# Antibody Fv design against a Neobacillus carboxymuconolactone decarboxylase family protein

Target sequence (residues cited without a prefix): MQQKTTKDWRDTIKEYDPEMDEKLFNYIGHILARESEIPRKYKELLLVATSSAMRNLSSLESHAQGALNHGATKKEIYEAISLASLSAGVPAFIEGLKVLEQLK

Starting Fv (heavy chain H: and light chain L:, each numbered sequentially): VH: QVQLVQSGAEVKKPGSSVKVSCRASGGTFNNAGFSWVRQAPGQGLEWMGGIFPHNDTAHYAQKFQGRVTITADASTSTAYMELSSLRSEDTAVYYCARGSDDGYYGYGFYSRNLHYWGQGTLVTVSS VL: AIRMTQSPSSVSASVGDRVTITCRASQSIQKELAWYQQKPGKAPKLLIYSASTLQSGVPSRFSGSGSGTDFTLTISSLQPEDFATYYCQQTYKSVLTFGPGTKVDIK

Modelled complex:
């Protein structure tokens, strides 16, 4: 069983600096969710690529799911992950493929 | 349209456990939180706990800590709530509820509003 | 845990009346408050989130206001279908809490 019962990191931020949680939400929404020149689907695919390059697998999974929600295919997500190898090498790509294999 | 379909009503004896299921369809399972909310006859809504399926992070109301376990299974798009050491005062309708898929911005920012609700599961605890 | 209270516990009103329900949190929750409507025998329905944002499909006679610890749900012109119990809920912490509810009866 892989249940986790951990303190939510947003609760920690709110405990010390609730204004920061609000600013983070607005900041992310401004970049990612607001209407702009790059449609949301492609913003999510770009974040798949950069998250893969950074080996941040939780962000990769989040943005891969965001890409699916906005019309991307699993093949497009694969291609975004593969682009990470050009900047971060084959190990980043291989680790990213593990996330793709677990996407529903 | 997101739909939540819960398992059927149960009659249980004191001291036993119950596990209620909540099958989600029509959305993205990992991008919204699930909550379990109960309502005893004639009483208000009581939040028991919730889980964010993406990373299996669960949170519980203090009243239920130690007796409730909330889990999620992405492969079947189903959330579960198990309540142990049942007492007669645990007789209630148990609801699952979840947020909107559009409310996830990554990094743990997901909607905690309960946009979609299951039909409710009556659990009766009697000897 | 953040305690939520509501006032009044019940109210009787006529069709067309303005009804106001208040909700109070034991600590600041900024604007992270939701309102739900529940009719007998039914699951609750989300009306308002983020204190004042109306959920899609909810009639414009419903409105919410407030920030910090004090919040208000207003029904500008009560309709027969608004007979229900209304709950506030803080969504500020990962451990969520509901208010005790306010029952609105049509006189």
């Amino acid at each position: 069983m892989q249940q986790k019962t951990t303190k939510d990191w947003r609760d920690t931020i709110k405990e010390y600096d609730p204004e920061m949680d609000e600013k983070l939400f607005n900041y992310i929404g401004h970049i990612l969710a607001r209407e702009s020149e790059i449609p949301r689907k492609y913003k999510e695919l770009l974040l798949v690529a950069t998250s893969s390059a950074m080996r941040n697998l939780s962000s990769l999974e989040s943005h891969a799911q965001g890409a699916l929600n906005h019309g991307a295919t699993k093949k497009e997500i694969y291609e975004a992950i593969s682009l990470a190898s050009l900047s971060a090498g084959v190990p980043a790509f291989i680790e990213g493929l593990k996330v793709l294999e677990q996407l529903k | 349209q997101v739909q939540l379909v819960q398992s059927g009503a149960e009659v249980k004896k004191p001291g036993s456990s119950v596990k209620v299921s909540c099958r989600a369809s029509g959305g993205t399972f990992n991008n919204a939180g699930f909550s379990w909310v109960r309502q005893a006859p004639g009483q208000g809504l009581e939040w028991m706990g919730g889980i964010f399926p993406h990373n299996d992070t669960a949170h519980y109301a203090q009243k239920f800590q130690g007796r409730v376990t909330i889990t999620a299974d992405a492969s079947t798009s189903t959330a579960y709530m198990e309540l142990s050491s049942l007492r007669s005062e645990d007789t209630a309708v148990y609801y699952c509820a979840r947020g909107s898929d559009d409310g996830y911005y990554g990094y743990g920012f997901y909607s905690r509003n309960l946009h979609y609700w299951g039909q409710g599961t009556l659990v009766t605890v009697s000897s | 845990a953040i305690r939520m209270t509501q006032s009044p516990s019940s109210v009787s009103a006529s069709v067309g009346d303005r009804v106001t329900i208040t909700c109070r949190a034991s600590q600041s929750i900024q604007k992270e408050l939701a309102w739900y409507q529940q009719k007998p025998g039914k699951a609750p329905k989300l009306l308002i989130y983020s204190a004042s944002t109306l959920q899609s499909g909810v009639p414009s006679r419903f409105s919410g206001s407030g920030s910090g610890t004090d919040f208000t749900l207003t029904i500008s012109s009560l309709q027969p279908e608004d007979f229900a119990t209304y709950y506030c809920q803080q969504t500020y912490k990962s451990v969520l809490t509901f208010g005790p509810g306010t029952k609105v009866d049509i006189k």

All structures and outcomes here are computed predictions, and none is confirmed by experiment.

## Round 1: H:Ala58Val

H:Ala58, in CDR-H2, grazes the target's N-terminal loop from Gln3 to Thr6. With valine, predicted binding is unchanged. The branched side chain rests on Gln3 and Thr5, and the H:Ile70 backbone bonds to Gln3, but H:His59 loses its hydrogen bond to the Thr6 backbone. These changes may cancel, and the starting design remains the parent sequence.

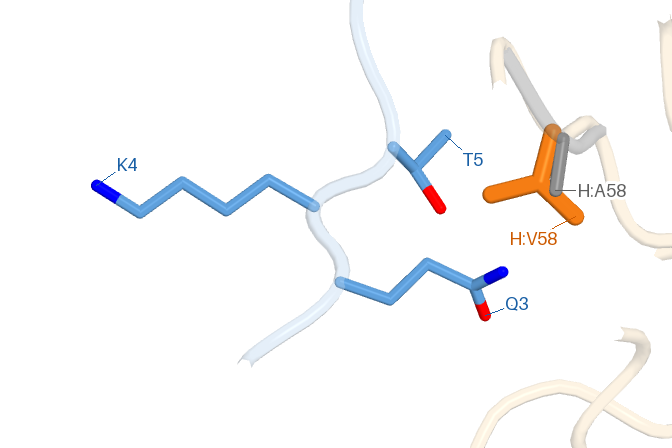
H:Ala58Val beside target Gln3, Lys4 and Thr5, with the old binder laid onto the new pose, the old side chain gray, the new one orange and target residues blue. Dashes in these pictures mark polar contacts in a single prediction; only those that persist from model to model count as bonds in the text.

## Round 2: H:Tyr105Phe

H:Tyr105, in CDR-H3, lies against target Phe25, Ile28, Gly29 and Ala33. Removing its hydroxyl leaves the ranking about level. The variant has no reliable modelled pose, so its contacts cannot be interpreted, and tyrosine stays.

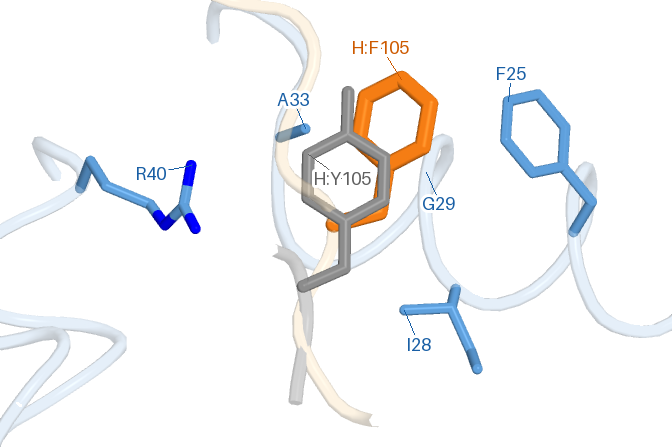
H:Tyr105Phe with target Phe25, Ile28, Gly29, Ala33 and Arg40.

## Round 3: H:Gly106Glu

H:Gly106, in CDR-H3, only brushes target Ser62. Glutamate is predicted to improve binding and enters the parent sequence. It forms a salt bridge with Arg40 and packs against Ser62 and His63, which probably outweighs repulsion from nearby Glu44. Its neighbors also rearrange: H:Tyr104 takes up Phe25 and Ile28, H:Tyr105 releases Phe25, Gly29 and Ala33, and H:His54 hydrogen-bonds to Ser62.

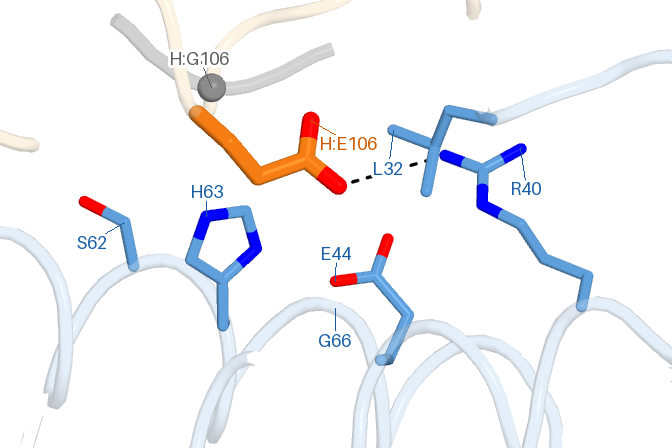
H:Gly106Glu with target Leu32, Arg40, Glu44, Ser62, His63 and Gly66.

## Round 4: H:His54Phe

H:His54, in CDR-H2, touches and hydrogen-bonds to target Ser62. The swap to phenylalanine has no clear effect on predicted affinity and is set aside. The new ring covers Ser62 and Gln65, and this extra packing may offset the lost bond.

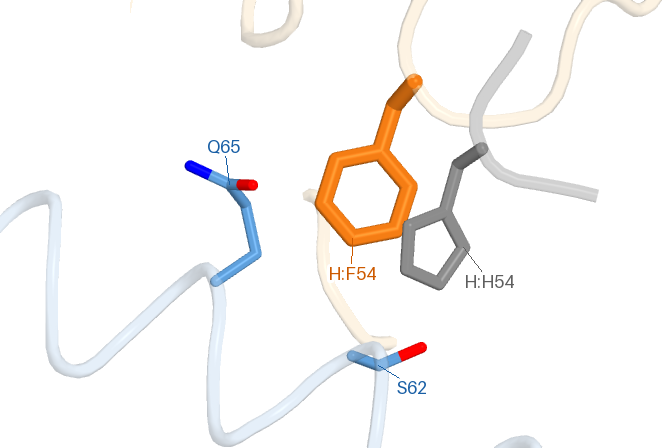
H:His54Phe with target Ser62 and Gln65.

## Round 5: H:Thr57Ile

H:Thr57, in CDR-H2, makes slight contact with target Thr6. Isoleucine ranks about the same, so threonine remains. The larger side chain leans on Lys4, but nonpolar contact with a flexible lysine in a terminal loop is probably worth little.

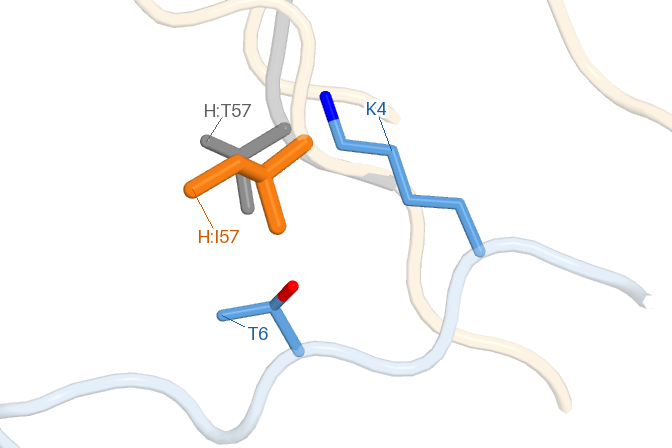
H:Thr57Ile with target Lys4 and Thr6.

## Round 6: H:Asn31Asp, H:Phe109Leu and L:Tyr92Ser

H:Asn31, in CDR-H1, skims target Gln65 and Asn69. H:Phe109, in CDR-H3, nestles among Trp9, Arg10, Leu24, Phe25 and Ile28, while L:Tyr92, in CDR-L3, lies along Lys14 and bonds to it through its own backbone. With all three swaps, predicted affinity falls sharply and the set is rejected. No dependable pose emerges. Removing two aromatic rings plausibly costs packing, but no single swap can be blamed.

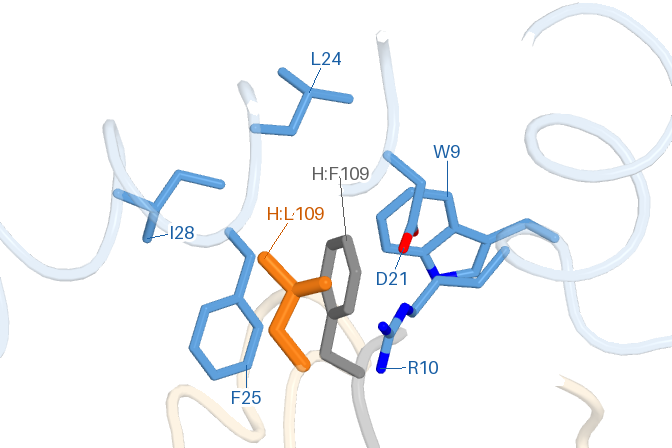
H:Phe109Leu with target Trp9, Arg10, Asp21, Leu24, Phe25 and Ile28.

## Round 7: L:Tyr92Lys

The same L:Tyr92, with its packing and backbone bond to target Lys14, now changes alone. Predicted binding is greatly reduced, and tyrosine is retained. The pose is again uncertain, though losing the ring and placing a positive charge beside Lys14 are both plausible costs.

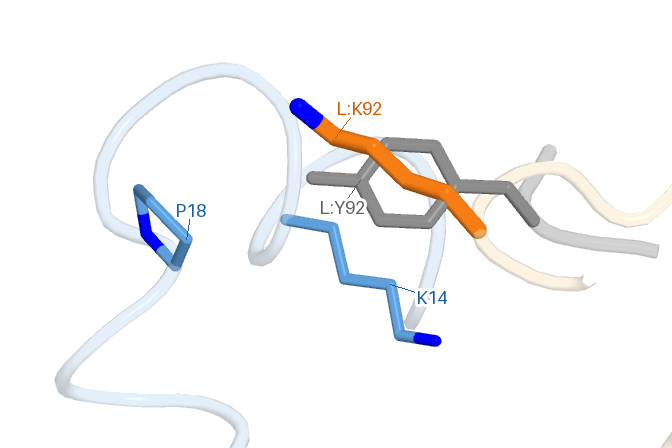
L:Tyr92Lys with target Lys14 and Pro18.

## Round 8: H:His54Phe, H:Asn55Lys and H:Asp56Asn

Of these adjacent CDR-H2 residues, H:His54 bonds to target Ser62, whereas H:Asn55 and H:Asp56 have no stable contact. The combination ranks higher and becomes the parent sequence. H:Phe54 covers Ser62 and Gln65, H:Lys55 supplies a hydrogen bond to Ser62, and H:Asn56 bonds to Gln3. Since phenylalanine alone is neutral in round 4, the gain probably needs one or both neighbors, whose contributions cannot be separated.

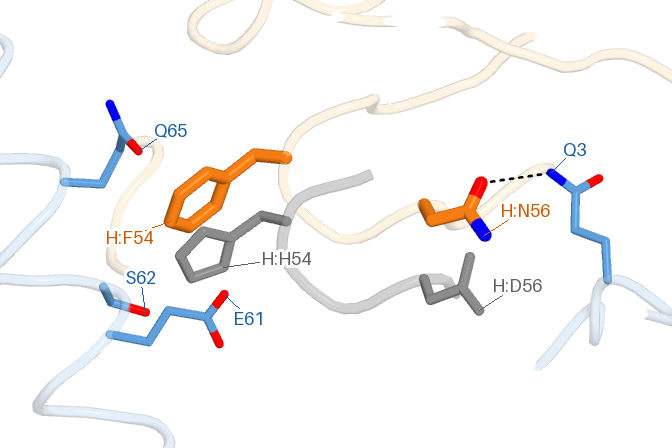
H:His54Phe and H:Asp56Asn with target Gln3, Glu61, Ser62 and Gln65.

## Round 9: H:Gly103Pro

H:Gly103, in CDR-H3, has no lasting contact with the target. Proline is expected to hurt binding and is dropped. Its backbone gains a hydrogen bond to Arg40, so the contacts do not explain the decline. The rigid ring may restrict a loop that benefits from glycine's flexibility.

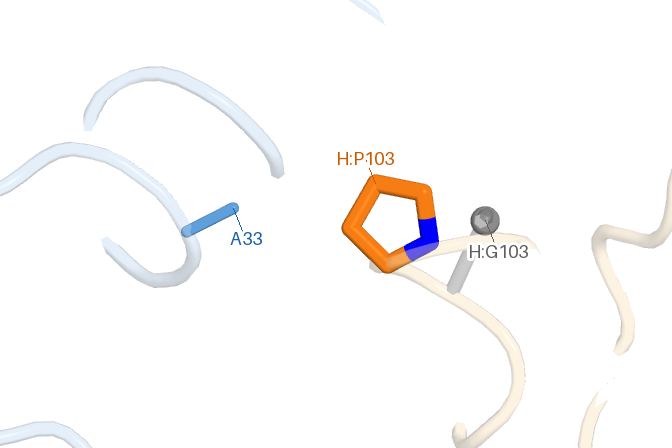
H:Gly103Pro with target Ala33.

## Round 10: H:Ala58Val

In the current parent sequence, H:Ala58 rests on target Gln3. Valine again leaves predicted binding unchanged and is not adopted. It adds packing on Thr5 and a backbone bond with Lys4, and H:Asn56 engages Met1 and Gln3, but H:Tyr60 loses its bond to Gln3. The target's N-terminal loop seems to exchange contacts without net benefit.

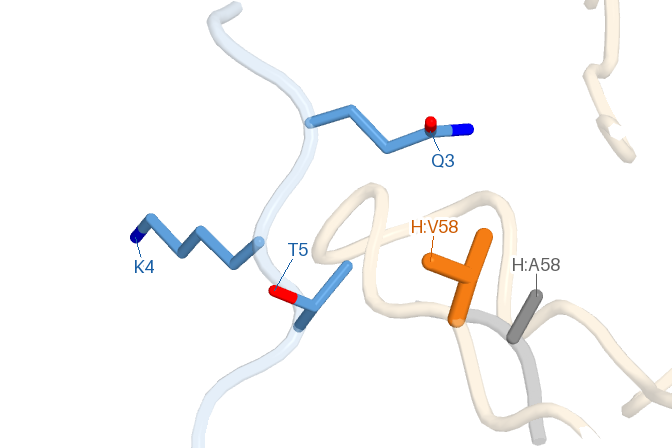
H:Ala58Val with target Gln3, Lys4 and Thr5.

## Round 11: L:Tyr92Trp

L:Tyr92 still holds target Lys14 by packing and a backbone bond. Tryptophan ranks level with it, and the parent sequence stands. The indole preserves both interactions and reaches Pro18, while H:Arg112 gains a salt bridge with Asp11. Taken with round 7, this suggests that the site favors an aromatic ring but gains little from a larger one.

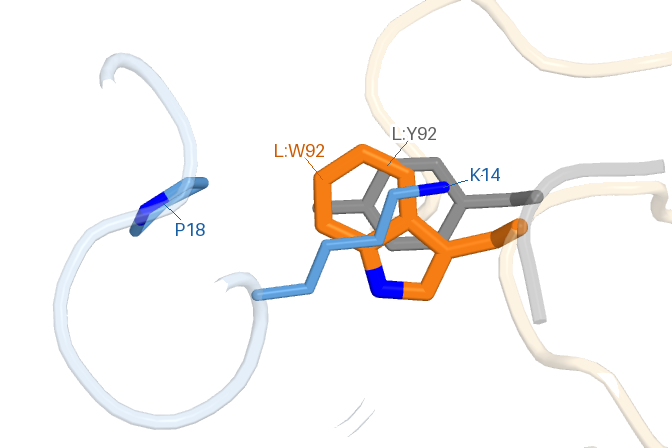
L:Tyr92Trp with target Lys14 and Pro18.

## Round 12: L:Lys93Tyr

L:Lys93, in CDR-L3, lies against target Asp11. Predicted affinity holds steady with tyrosine, which is not carried forward. The ring keeps that contact, and H:Arg112 again pairs with Asp11, so a positive charge at L:93 appears dispensable here.

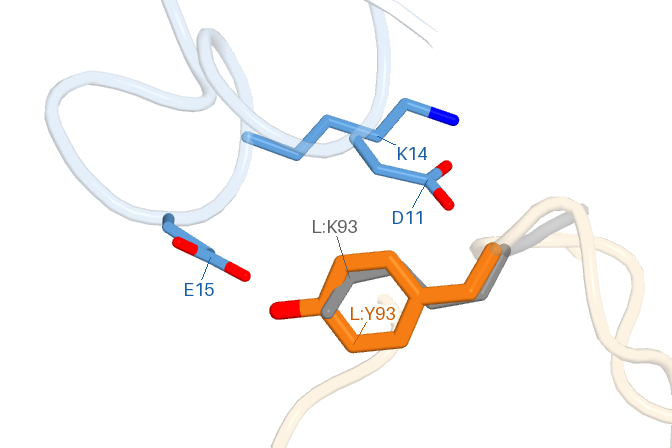
L:Lys93Tyr with target Asp11, Lys14 and Glu15.

## Round 13: H:Lys55Gln, H:Tyr104Glu and H:Tyr110Phe

H:Lys55 bonds to target Ser62. In CDR-H3, H:Tyr104 now covers Phe25, Ile28, Gly29 and Ala33, and H:Tyr110 just reaches Arg10. Together the swaps are predicted to impair binding severely and are discarded. The model gives no trustworthy pose. A carboxylate on the nonpolar patch is a likely liability, although its effect is not isolated.

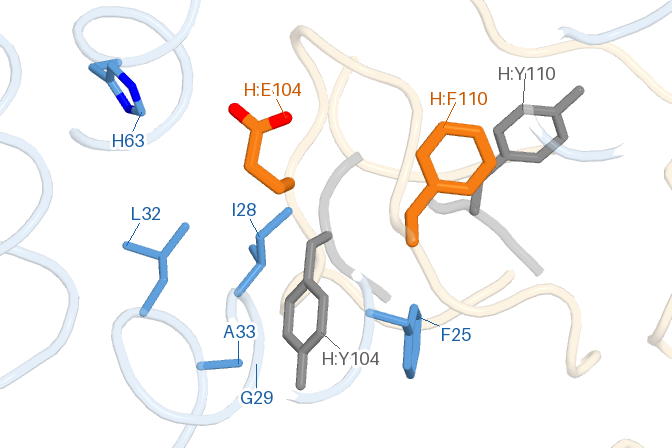
H:Tyr104Glu and H:Tyr110Phe with target Phe25, Ile28, Gly29, Leu32, Ala33 and His63.

## Round 14: H:Tyr104Val

This swap alters only H:Tyr104, on the target patch formed by Phe25, Ile28, Gly29 and Ala33. Predicted affinity rises, and valine joins the parent sequence. It retains just Phe25 and Ile28, but H:Asp102 now touches Phe25, the H:Gly103 backbone bonds to Arg40, and H:Tyr105 bonds to His70. A compact nonpolar side chain may let the surrounding loop settle more closely.

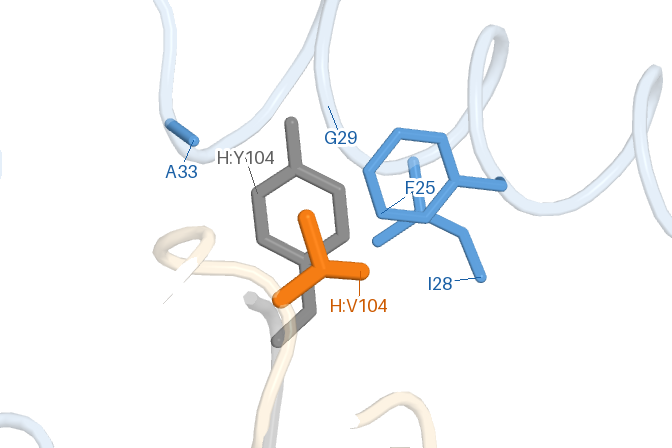
H:Tyr104Val with target Phe25, Ile28, Gly29 and Ala33.

## Round 15: L:Gln30Arg

L:Gln30, in CDR-L1, sits against target Pro18. With arginine the design ranks far lower, so glutamine is kept. Arginine forms a salt bridge with Glu22, but the pose shifts. H:Thr28 picks up Gln65 and Asn69, H:Phe54 trades Gln65 for Glu61, and the bonds from H:Asn31 to Asn69 and H:Lys55 to Ser62 disappear. The new ion pair apparently comes at the expense of the heavy chain's fit.

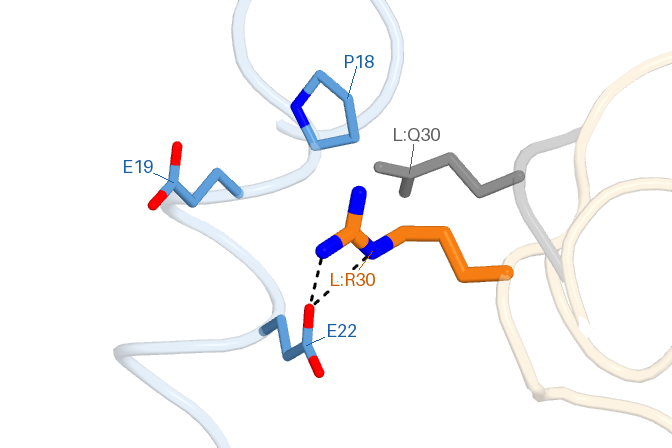
L:Gln30Arg with target Pro18, Glu19 and Glu22.

## Round 16: H:Asn56Lys

H:Asn56 touches target Met1, hydrogen-bonds to its backbone and makes a backbone-to-backbone bond with Lys4. Predicted binding is reduced with lysine, and asparagine stays. Only the Met1 packing survives, and L:Lys93 also loses a salt bridge with Glu15. The short amide probably suits the target's exposed backbone better than a long, charged side chain.

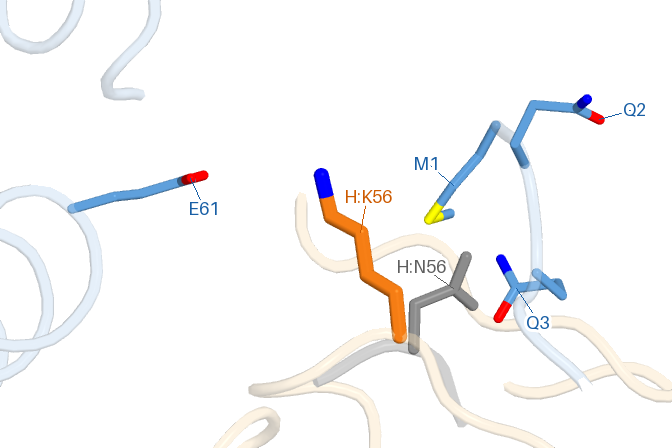
H:Asn56Lys with target Met1, Gln2, Gln3 and Glu61.

## Round 17: H:Ala58Val, H:Ser111Asp and L:Tyr92Trp

H:Ala58 rests on target Gln3, H:Ser111 in CDR-H3 has no persistent contact, and L:Tyr92 engages Lys14 and Pro18. Predicted affinity falls steeply, and the swaps are not kept. Tryptophan preserves the contacts at L:92, valine only grazes Gln3, and aspartate finds no partner. Meanwhile H:Asp102 leaves Phe25 and H:Gly103 loses Arg40. Because the other two swaps are individually neutral in earlier parent sequences, suspicion falls on H:Asp111 disturbing CDR-H3, though it is never tested alone.

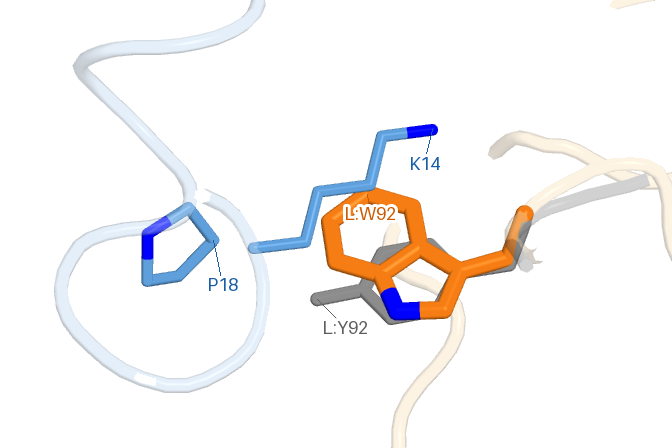
L:Tyr92Trp with target Lys14 and Pro18.

## The resulting design

The best design is that of round 14, carrying H:His54Phe, H:Asn55Lys, H:Asp56Asn, H:Tyr104Val and H:Gly106Glu. It ranks far above the start, and its interface is predicted with confidence.

Final sequence: VH: QVQLVQSGAEVKKPGSSVKVSCRASGGTFNNAGFSWVRQAPGQGLEWMGGIFPFKNTAHYAQKFQGRVTITADASTSTAYMELSSLRSEDTAVYYCARGSDDGVYEYGFYSRNLHYWGQGTLVTVSS VL: AIRMTQSPSSVSASVGDRVTITCRASQSIQKELAWYQQKPGKAPKLLIYSASTLQSGVPSRFSGSGSGTDFTLTISSLQPEDFATYYCQQTYKSVLTFGPGTKVDIK

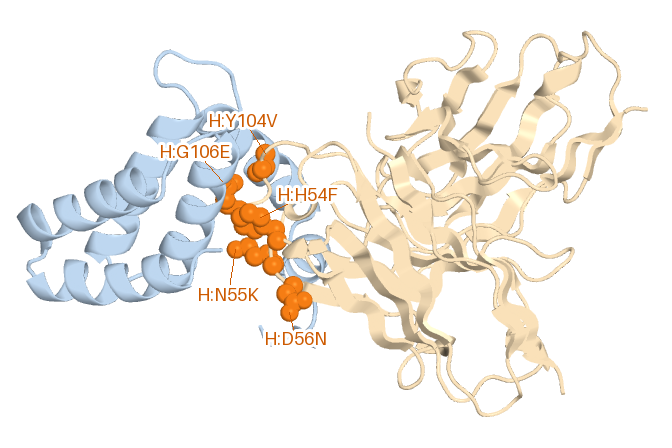
The final complex, with the target pale blue, the binder pale orange and side chains that differ from the start as orange spheres.

## What the target wants from a binder

The predictions favor a CDR-H3 that combines nonpolar packing with a well-placed charge. Compact H:Val104 suits target Phe25 and Ile28, and acidic H:Glu106 pairs with Arg40. The modelled interface also rests on aromatic H:Tyr107 against Ile28 and His63, H:Phe109 between Trp9 and Phe25, and basic H:Arg112 beside Asp8 and Asp11, although none of these is varied alone.

In CDR-H2, the favored combination is a ring at H:54 and a hydrogen-bond donor at H:55 near Ser62, with asparagine at H:56 against the target's N-terminus. On the light chain, L:92 is best kept aromatic against Lys14. Extra bulk at H:57, H:58 or L:93 brings no predicted gain.

The predictions disfavor proline at H:103, lysine at H:56 or L:92, and arginine at L:30. Acidic residues at H:104 and H:111 are suspect, on evidence from combined swaps only. A new salt bridge or hydrogen bond appears useful only when the rest of the interface still fits.